Researcher: An exposed strand offers backbone hydrogen bonds, while the side chains around it mix greasy surface with positive charge. How does a nanobody satisfy both on this putative bacterial tRNA (cytidine(34)-2'-O)-methyltransferase?

Target: MKAHIITSPTLHLVLDRPCIAGNIAAIVRLSVATQCAVHVCGPLIFDKADRTKWRAGLDYFFGARLHFHQSLERCLALLGQEPWLLEVGSERRPWDVSLVRSSVVVLGPETGSIKSNIIEHYRDRMISLPQIGPVRSLNLAQCAAIVSFEAIRQQLKNDA

Starting nanobody: QVQLQESGGGLVQAGGSLRLSCAASGNISRFKYIGWYRQAPGKERELVASIINRDSIEYADSVKGRFTISRDNAKNTVYLQMNSLKPEDTAVYYCAADRGIPGILITYDGGEVEYWGQGTQVTVSS

This is the structural model for those sequences.
Amino acid sequence: MKAHIITSPTLHLVLDRPCIAGNIAAIVRLSVATQCAVHVCGPLIFDKADRTKWRAGLDYFFGARLHFHQSLERCLALLGQEPWLLEVGSERRPWDVSLVRSSVVVLGPETGSIKSNIIEHYRDRMISLPQIGPVRSLNLAQCAAIVSFEAIRQQLKNDA
Amino acid sequence: QVQLQESGGGLVQAGGSLRLSCAASGNISRFKYIGWYRQAPGKERELVASIINRDSIEYADSVKGRFTISRDNAKNTVYLQMNSLKPEDTAVYYCAADRGIPGILITYDGGEVEYWGQGTQVTVSS
């Protein structure tokens, strides 16, 4: 039987060293609903109690596409296309850029930022969510949801 | 729970050979991923060799042609044959395995793995 390998996901969501297991599980759930591929890039540092729990929480998300990579650099090399980096500090918003099918969006760890060498290399590809107040961070899974649905909005509009 | 136990490490001269074994307490034919990793002092753990989906074998570029991963399902054992050893191969070597998650397409290029052994030291002297 030839599988139905999804070769053109809505987005490739690339998580750079995510450190909260519940956020990964939420993003995997989101990816089933949005037809995204999820890439988890190490090295990973989880609380020991969380490692077993987050895998158990994935049992009912049939259809998810989950990819484990040794590092962000390795992941981006395998994907072979220029990523968008979702970070703070850019004037460019997700709705200012083209998020066509299979676009790559990198999200940094909850307690830091995308690796500095990657930010330096792709500085012209940084996008940011607007912040009204002094608090700069939304939850990682919330950020993934926002960018995924903006991509869907663009992609549905283009298909119409 | 599945336990993995490495053996076969030790001290060897450059150019020599070692064979590492990883004994599993569970049925290794059920793992979708089996790999050997190594970690030198002060460095990140790195993937050395892996068997993915039973048949797909991959090696790090630094060990291609010198190392061979294999498994014996009847003995619940995974092997790493290491030939033409170099001082830079000195590290603690870990066996790792992952059963996968039903209904989820998982691919592995290193990264997060479900079960790990405790490691065996390999030291290559010049």

Modeller: Every structure and binding verdict here is computed from a modelled interface, and none is measured. Numbering runs sequentially along each chain, without an antibody scheme. The binder's third hypervariable loop, CDR3, pairs its backbone with the target between G63 and Q70. Binder D98, D109 and E112 form salt bridges with target R55, R74 and R51, respectively. Each trial is compared with the parent sequence, the best design so far.

Researcher: Would swapping the parent sequence for the CDR3 variant with D109P and E112R improve our hit?

Modeller: No, a large setback is predicted. Both mutations remove salt bridges, and the variant cannot be placed reliably. Proline also lacks the backbone NH used in strand pairing, and the new arginine probably repels target R51.

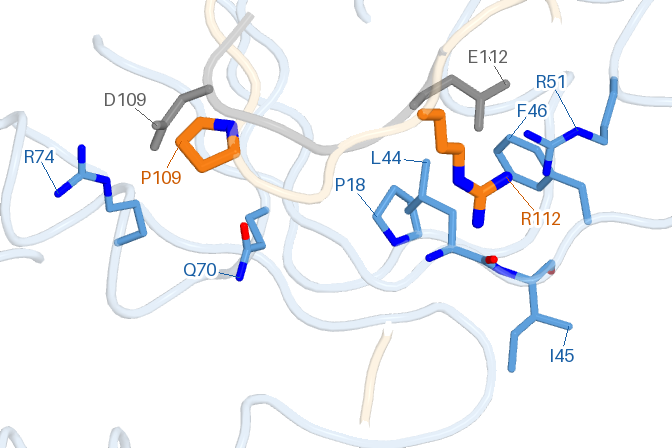
D109P and E112R laid onto the earlier pose near target R51, Q70 and R74, with old side chains gray, new ones orange and target residues blue. These views use one predicted model apiece and draw its polar contacts as dashes; the text counts only contacts that most of the models share.

Researcher: How does the variant with I106T and E112Q fare?

Modeller: It fares worse in the prediction. Binder I106 and E112 both rest against target F68. The new arrangement is uncertain, but losing hydrophobic surface or the charge pairing with target R51 could each hurt.

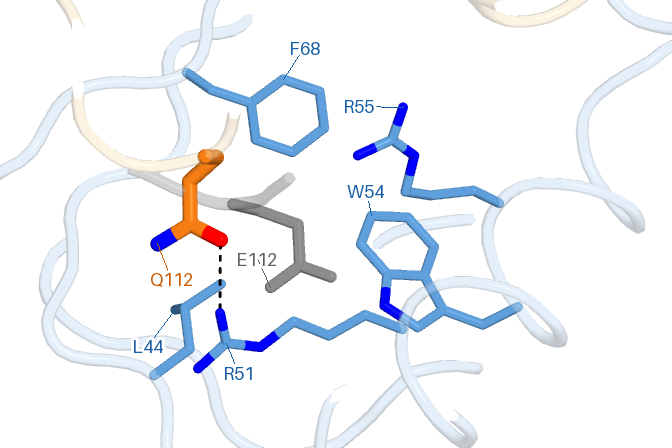
E112Q near target L44, R51 and F68.

Researcher: Would T107N with G110A bind better or worse?

Modeller: Far worse, as modelled. Binder T107 pairs with the target strand and hydrogen-bonds to its H67, while binder G110 grazes target F68, H69 and Q70. No dependable pose emerges. Asparagine may suit the strand less well, or the loop may need glycine's flexibility.

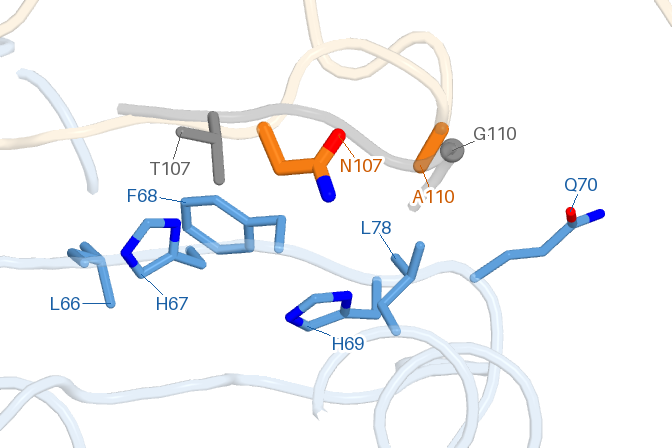
T107N and G110A beside target H67, F68, H69 and Q70.

Researcher: How do I104V and Y108W change binding?

Modeller: They greatly boost predicted binding, and both enter the parent sequence. Binder residue 104 keeps its contact with target A64 and trades target L58 for F61. Binder W108 lies against target F68, as the tyrosine does. A better hydrophobic fit is plausible, though neither mutation can be credited alone.

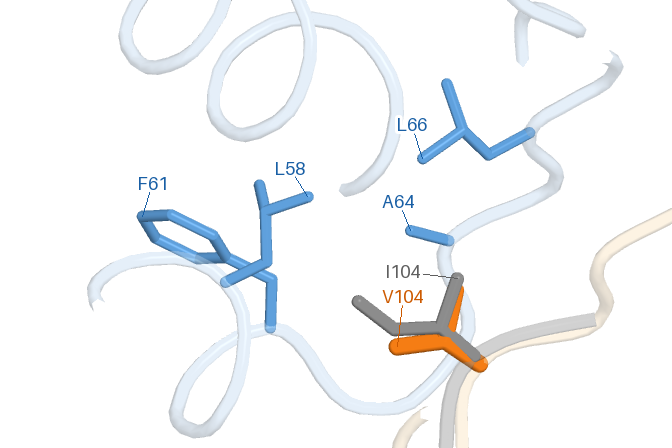
I104V among target L58, F61, A64 and L66.

Researcher: Would adopting E114Q improve our hit?

Modeller: No, it is predicted to be a lateral change, and is not kept. Binder E114 only brushes target R55, whereas glutamine settles against it. The negative charge here seems dispensable.

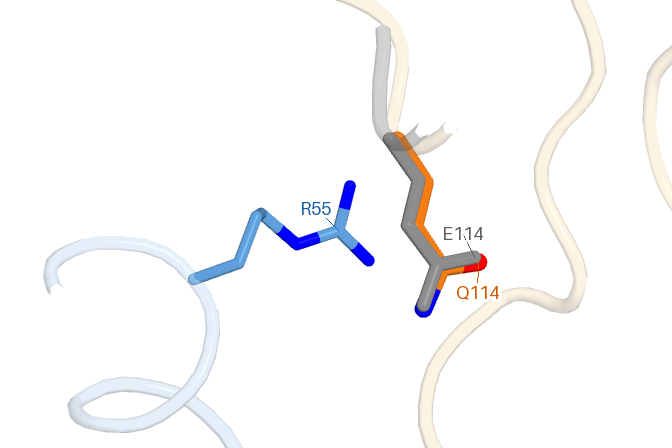
E114Q beside target R55.

Researcher: How does D98Y fare against the parent sequence?

Modeller: It is predicted to fare far worse. Tyrosine cannot reproduce the salt bridge from binder D98 to target R55, and the complex becomes uncertain. This single mutation shows that the position matters, although added bulk may contribute alongside lost charge.

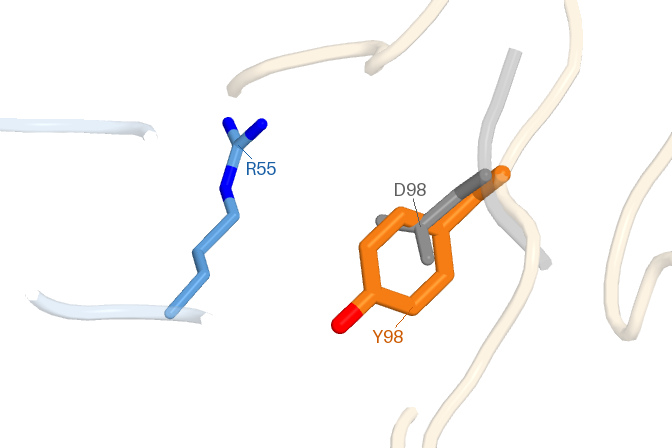
D98Y beside target R55.

Researcher: Would V113A bind better or worse?

Modeller: Better, by prediction, so it is carried forward. Binder V113 skims target R51, and alanine skims both R51 and R55. Such faint contacts do not explain the gain.

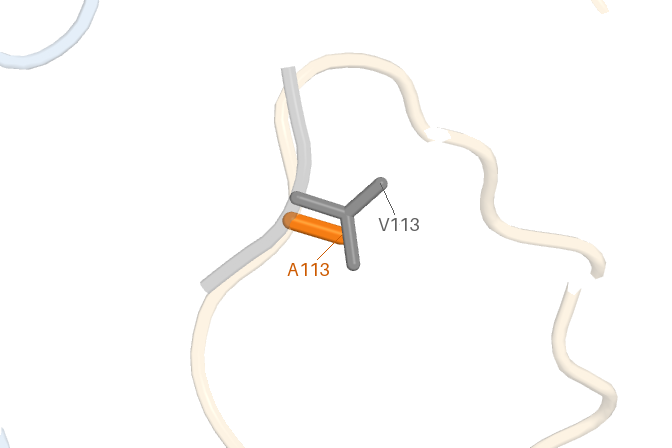
V113A, with no target residue close enough to be drawn.

Researcher: What do I101V and D109N do to binding?

Modeller: They boost modelled binding, and both are kept. Binder residue 101 stays against target L58. Binder N109 gives up the salt bridge but retains backbone pairing with target F68 and Q70. It also hydrogen-bonds to target H69 and R74 and rests against that histidine. This network may outweigh the lost charge, though the valine could contribute too.

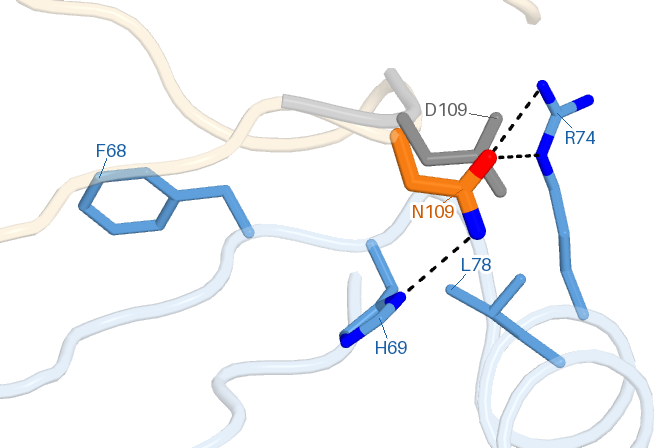
D109N near target F68, H69, R74 and L78.

Researcher: Would taking N109R with A113L improve our hit?

Modeller: No, the prediction is a large setback, with no reliable placement. Arginine would replace binder N109's hydrogen-bonding amide with a positive charge beside target R74. Leucine adds bulk where trimming valine helps. Either could be responsible.

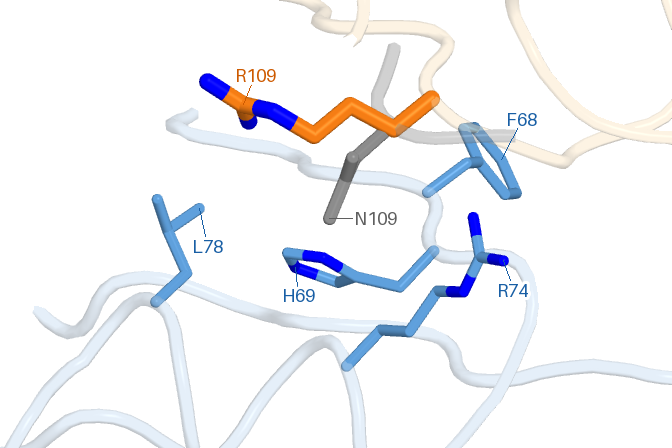
N109R near target H69 and R74.

Researcher: How does N109D with A113P fare?

Modeller: Far worse in the prediction, and its contacts are unresolved. Aspartate at binder 109 bridges to target R74 in earlier parent sequences, so suspicion falls on proline constraining the loop near target R51. Giving up asparagine's hydrogen bonds may add to the cost.

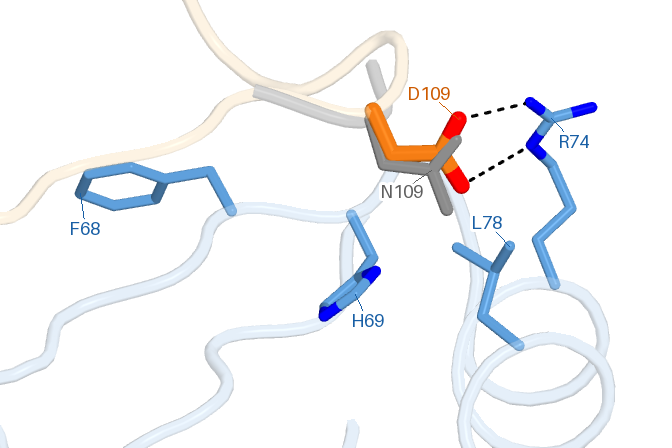
N109D near target H69 and R74.

Researcher: Would D98E with G111P bind better or worse?

Modeller: Far worse, as computed, without a trustworthy pose. Glutamate keeps the charge, but its extra length may misalign the bridge to target R55. Alternatively, proline may distort the loop where binder G111 passes target H69 and Q70.

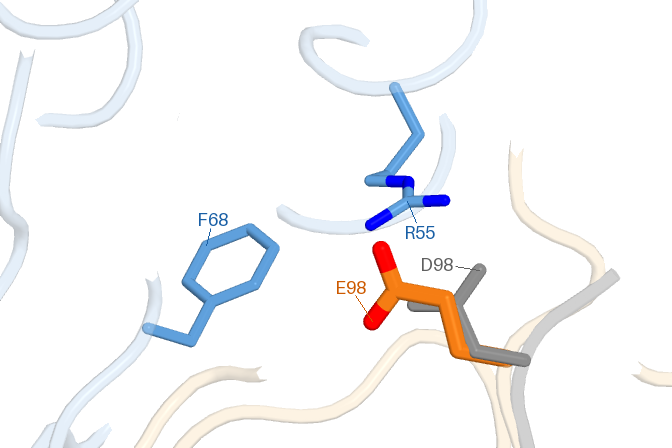
D98E laid onto the earlier pose, with target R55 and F68.

Researcher: How does T107I change binding?

Modeller: It sharply erodes predicted binding. Isoleucine preserves the backbone pairing with target L66 and F68 and still touches target H67, but the hydrogen bond to that histidine disappears. Both side chains are beta-branched and suit strands, which points to threonine's hydroxyl as the important feature.

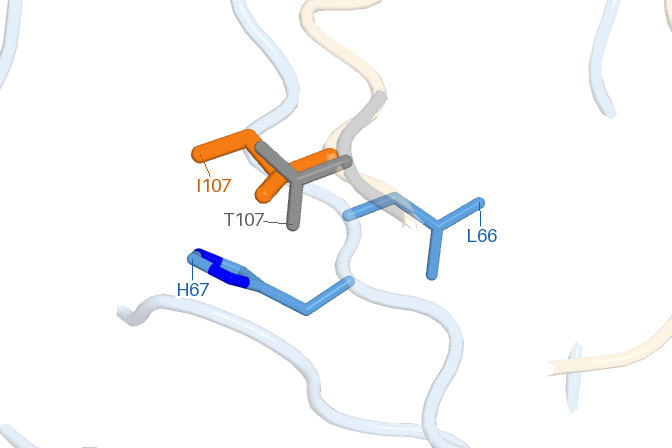
T107I beside target L66 and H67.

Researcher: Would switching to G103W improve our hit?

Modeller: No, the modelled change is lateral, so glycine stays. The backbone hydrogen bond to target G63 persists, and tryptophan adds contact with target F62. There appears to be room here, but filling it brings no clear benefit.

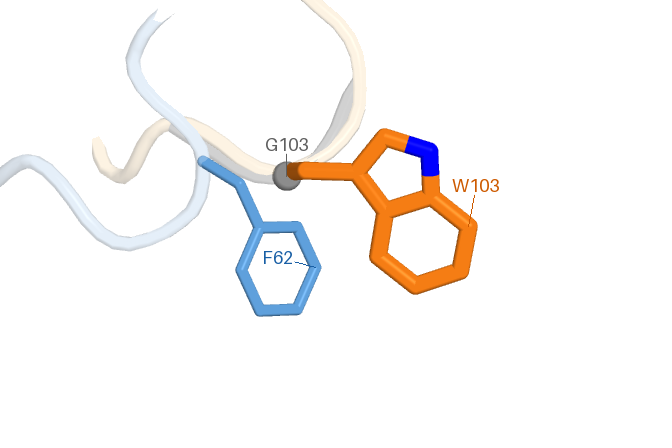
G103W beside target F62.

Researcher: How does N109Y with A113V fare?

Modeller: It is expected to fare far worse. Tyrosine keeps the backbone pairing and lies against target H67, F68, H69 and L78, but loses the hydrogen bonds to target H69 and R74. Binder T107 loses its bond to target H67, and binder framework residues E44 and L47 lose contacts with target P43 and Q70. Although binder I106 gains contact with target L66, extra packing seems a poor substitute. Valine, still only grazing the target, also reverses an earlier gain.

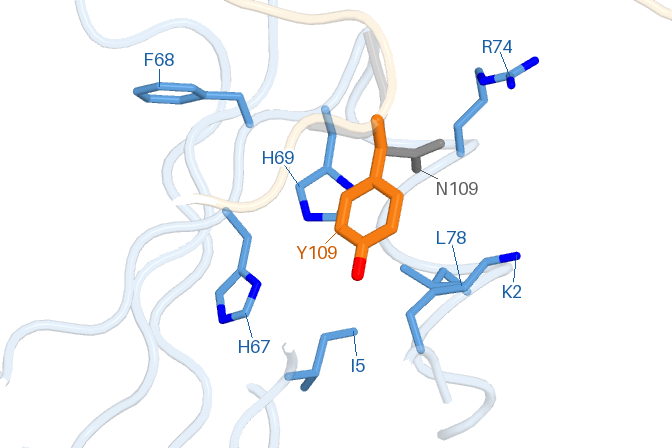
N109Y among target H67, F68, H69, R74 and L78.

Researcher: Would N109E with E114Q bind better or worse?

Modeller: Far worse, by prediction, with no settled pose. Binder E114 now rests against target R55, but E114Q alone is neutral in an earlier parent sequence. That makes N109E the likelier cause, perhaps because glutamate is too long to reproduce asparagine's bonds to target H69 and R74.

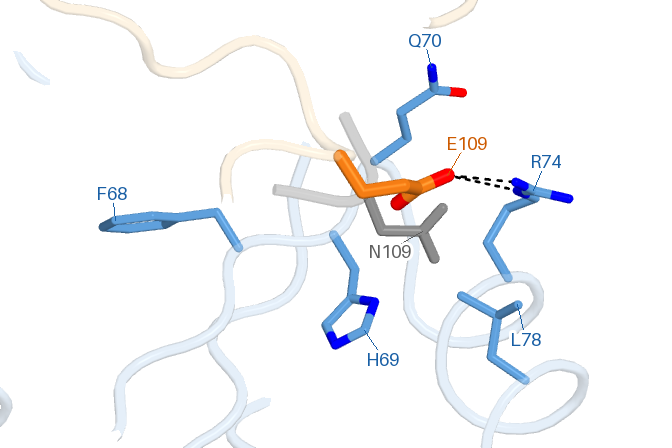
N109E near target H69, Q70 and R74.

Researcher: How do G110F and E112Q affect binding?

Modeller: They severely erode computed binding and leave the geometry uncertain. Phenylalanine may crowd the spot where binder G110 skirts target F68, H69 and Q70, while glutamine forfeits the salt bridge to target R51. The two effects cannot be separated.

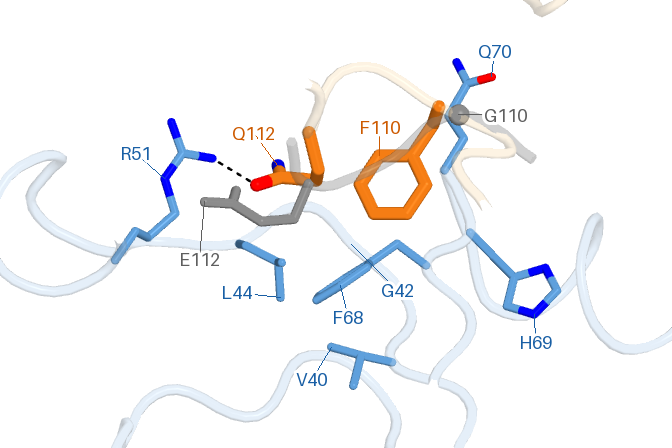
G110F and E112Q near target L44, R51, F68 and Q70.

Researcher: Would moving to N109S with A113Y improve our hit?

Modeller: No, a large setback is expected, and the new contacts cannot be assigned. Serine may be too short to link target H69 and R74 as asparagine does, and tyrosine may be too large for alanine's place near target R51.

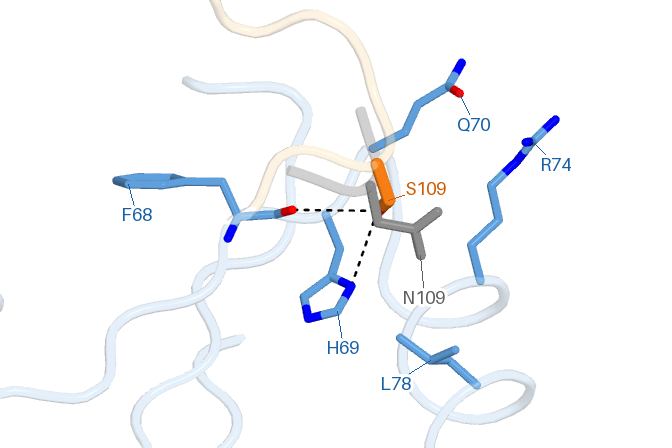
N109S near target H69, Q70 and R74.

Researcher: How does G103N with G110L fare?

Modeller: Far worse in the prediction, with no dependable placement. Binder position 103 bonds to target G63 through its backbone and tolerates even tryptophan. Replacing binder G110, close to the end of the target strand, is therefore the more probable cause.

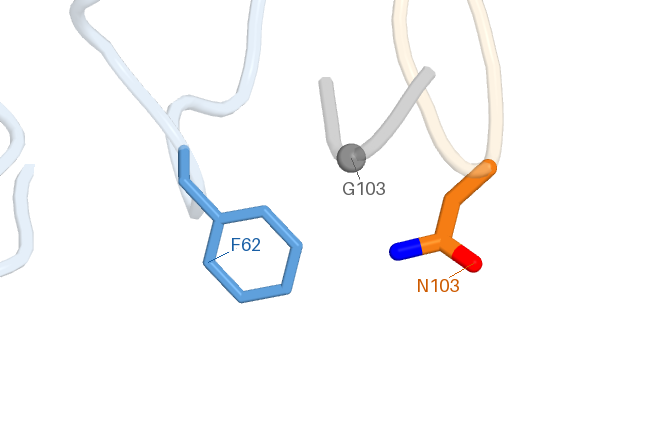
G103N laid onto the earlier pose beside target F62.

Researcher: Which design comes out best overall?

Modeller: The one carrying I101V, I104V, Y108W, D109N and V113A. Its interface is modelled with confidence, and it is predicted to bind far better than the start.

Final nanobody: QVQLQESGGGLVQAGGSLRLSCAASGNISRFKYIGWYRQAPGKERELVASIINRDSIEYADSVKGRFTISRDNAKNTVYLQMNSLKPEDTAVYYCAADRGVPGVLITWNGGEAEYWGQGTQVTVSS

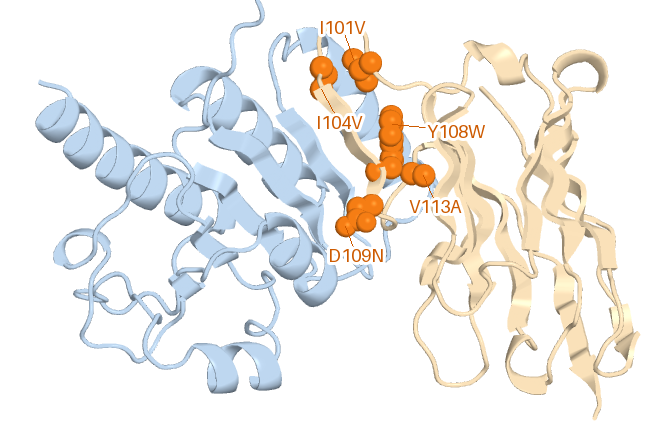
The whole final complex, with the target pale blue, the binder pale orange and side chains that differ from the start as orange spheres.

Researcher: What does this target want from a binder?

Modeller: The predictions favor a CDR3 that pairs with the target backbone through binder positions 103, 105, 107 and 109. Along that stretch they favor compact polar side chains: threonine at 107 for target H67, and asparagine at 109 for target H69 and R74. They favor aspartate at binder 98 for target R55 and probably glutamate at binder 112 for target R51, though 112 is never changed alone.

Hydrophobic contact comes from binder V101, V104, L105 and I106, against target L58, A64, R65 and F68, respectively. Binder V104 and W108 are favored as a pair, although W108 is not a clear contact in the final model. Alanine is preferred at binder 113, while 103 and 114 show some latitude.

The predictions argue against losing the hydroxyl at binder 107 or placing an aromatic at 98. With less certainty, since those mutations come in pairs, they also discourage long side chains at 109, replacing glycine at 110, and prolines in this part of the loop. Added contact appears to be worth little if it costs the hydrogen bonds along the strand.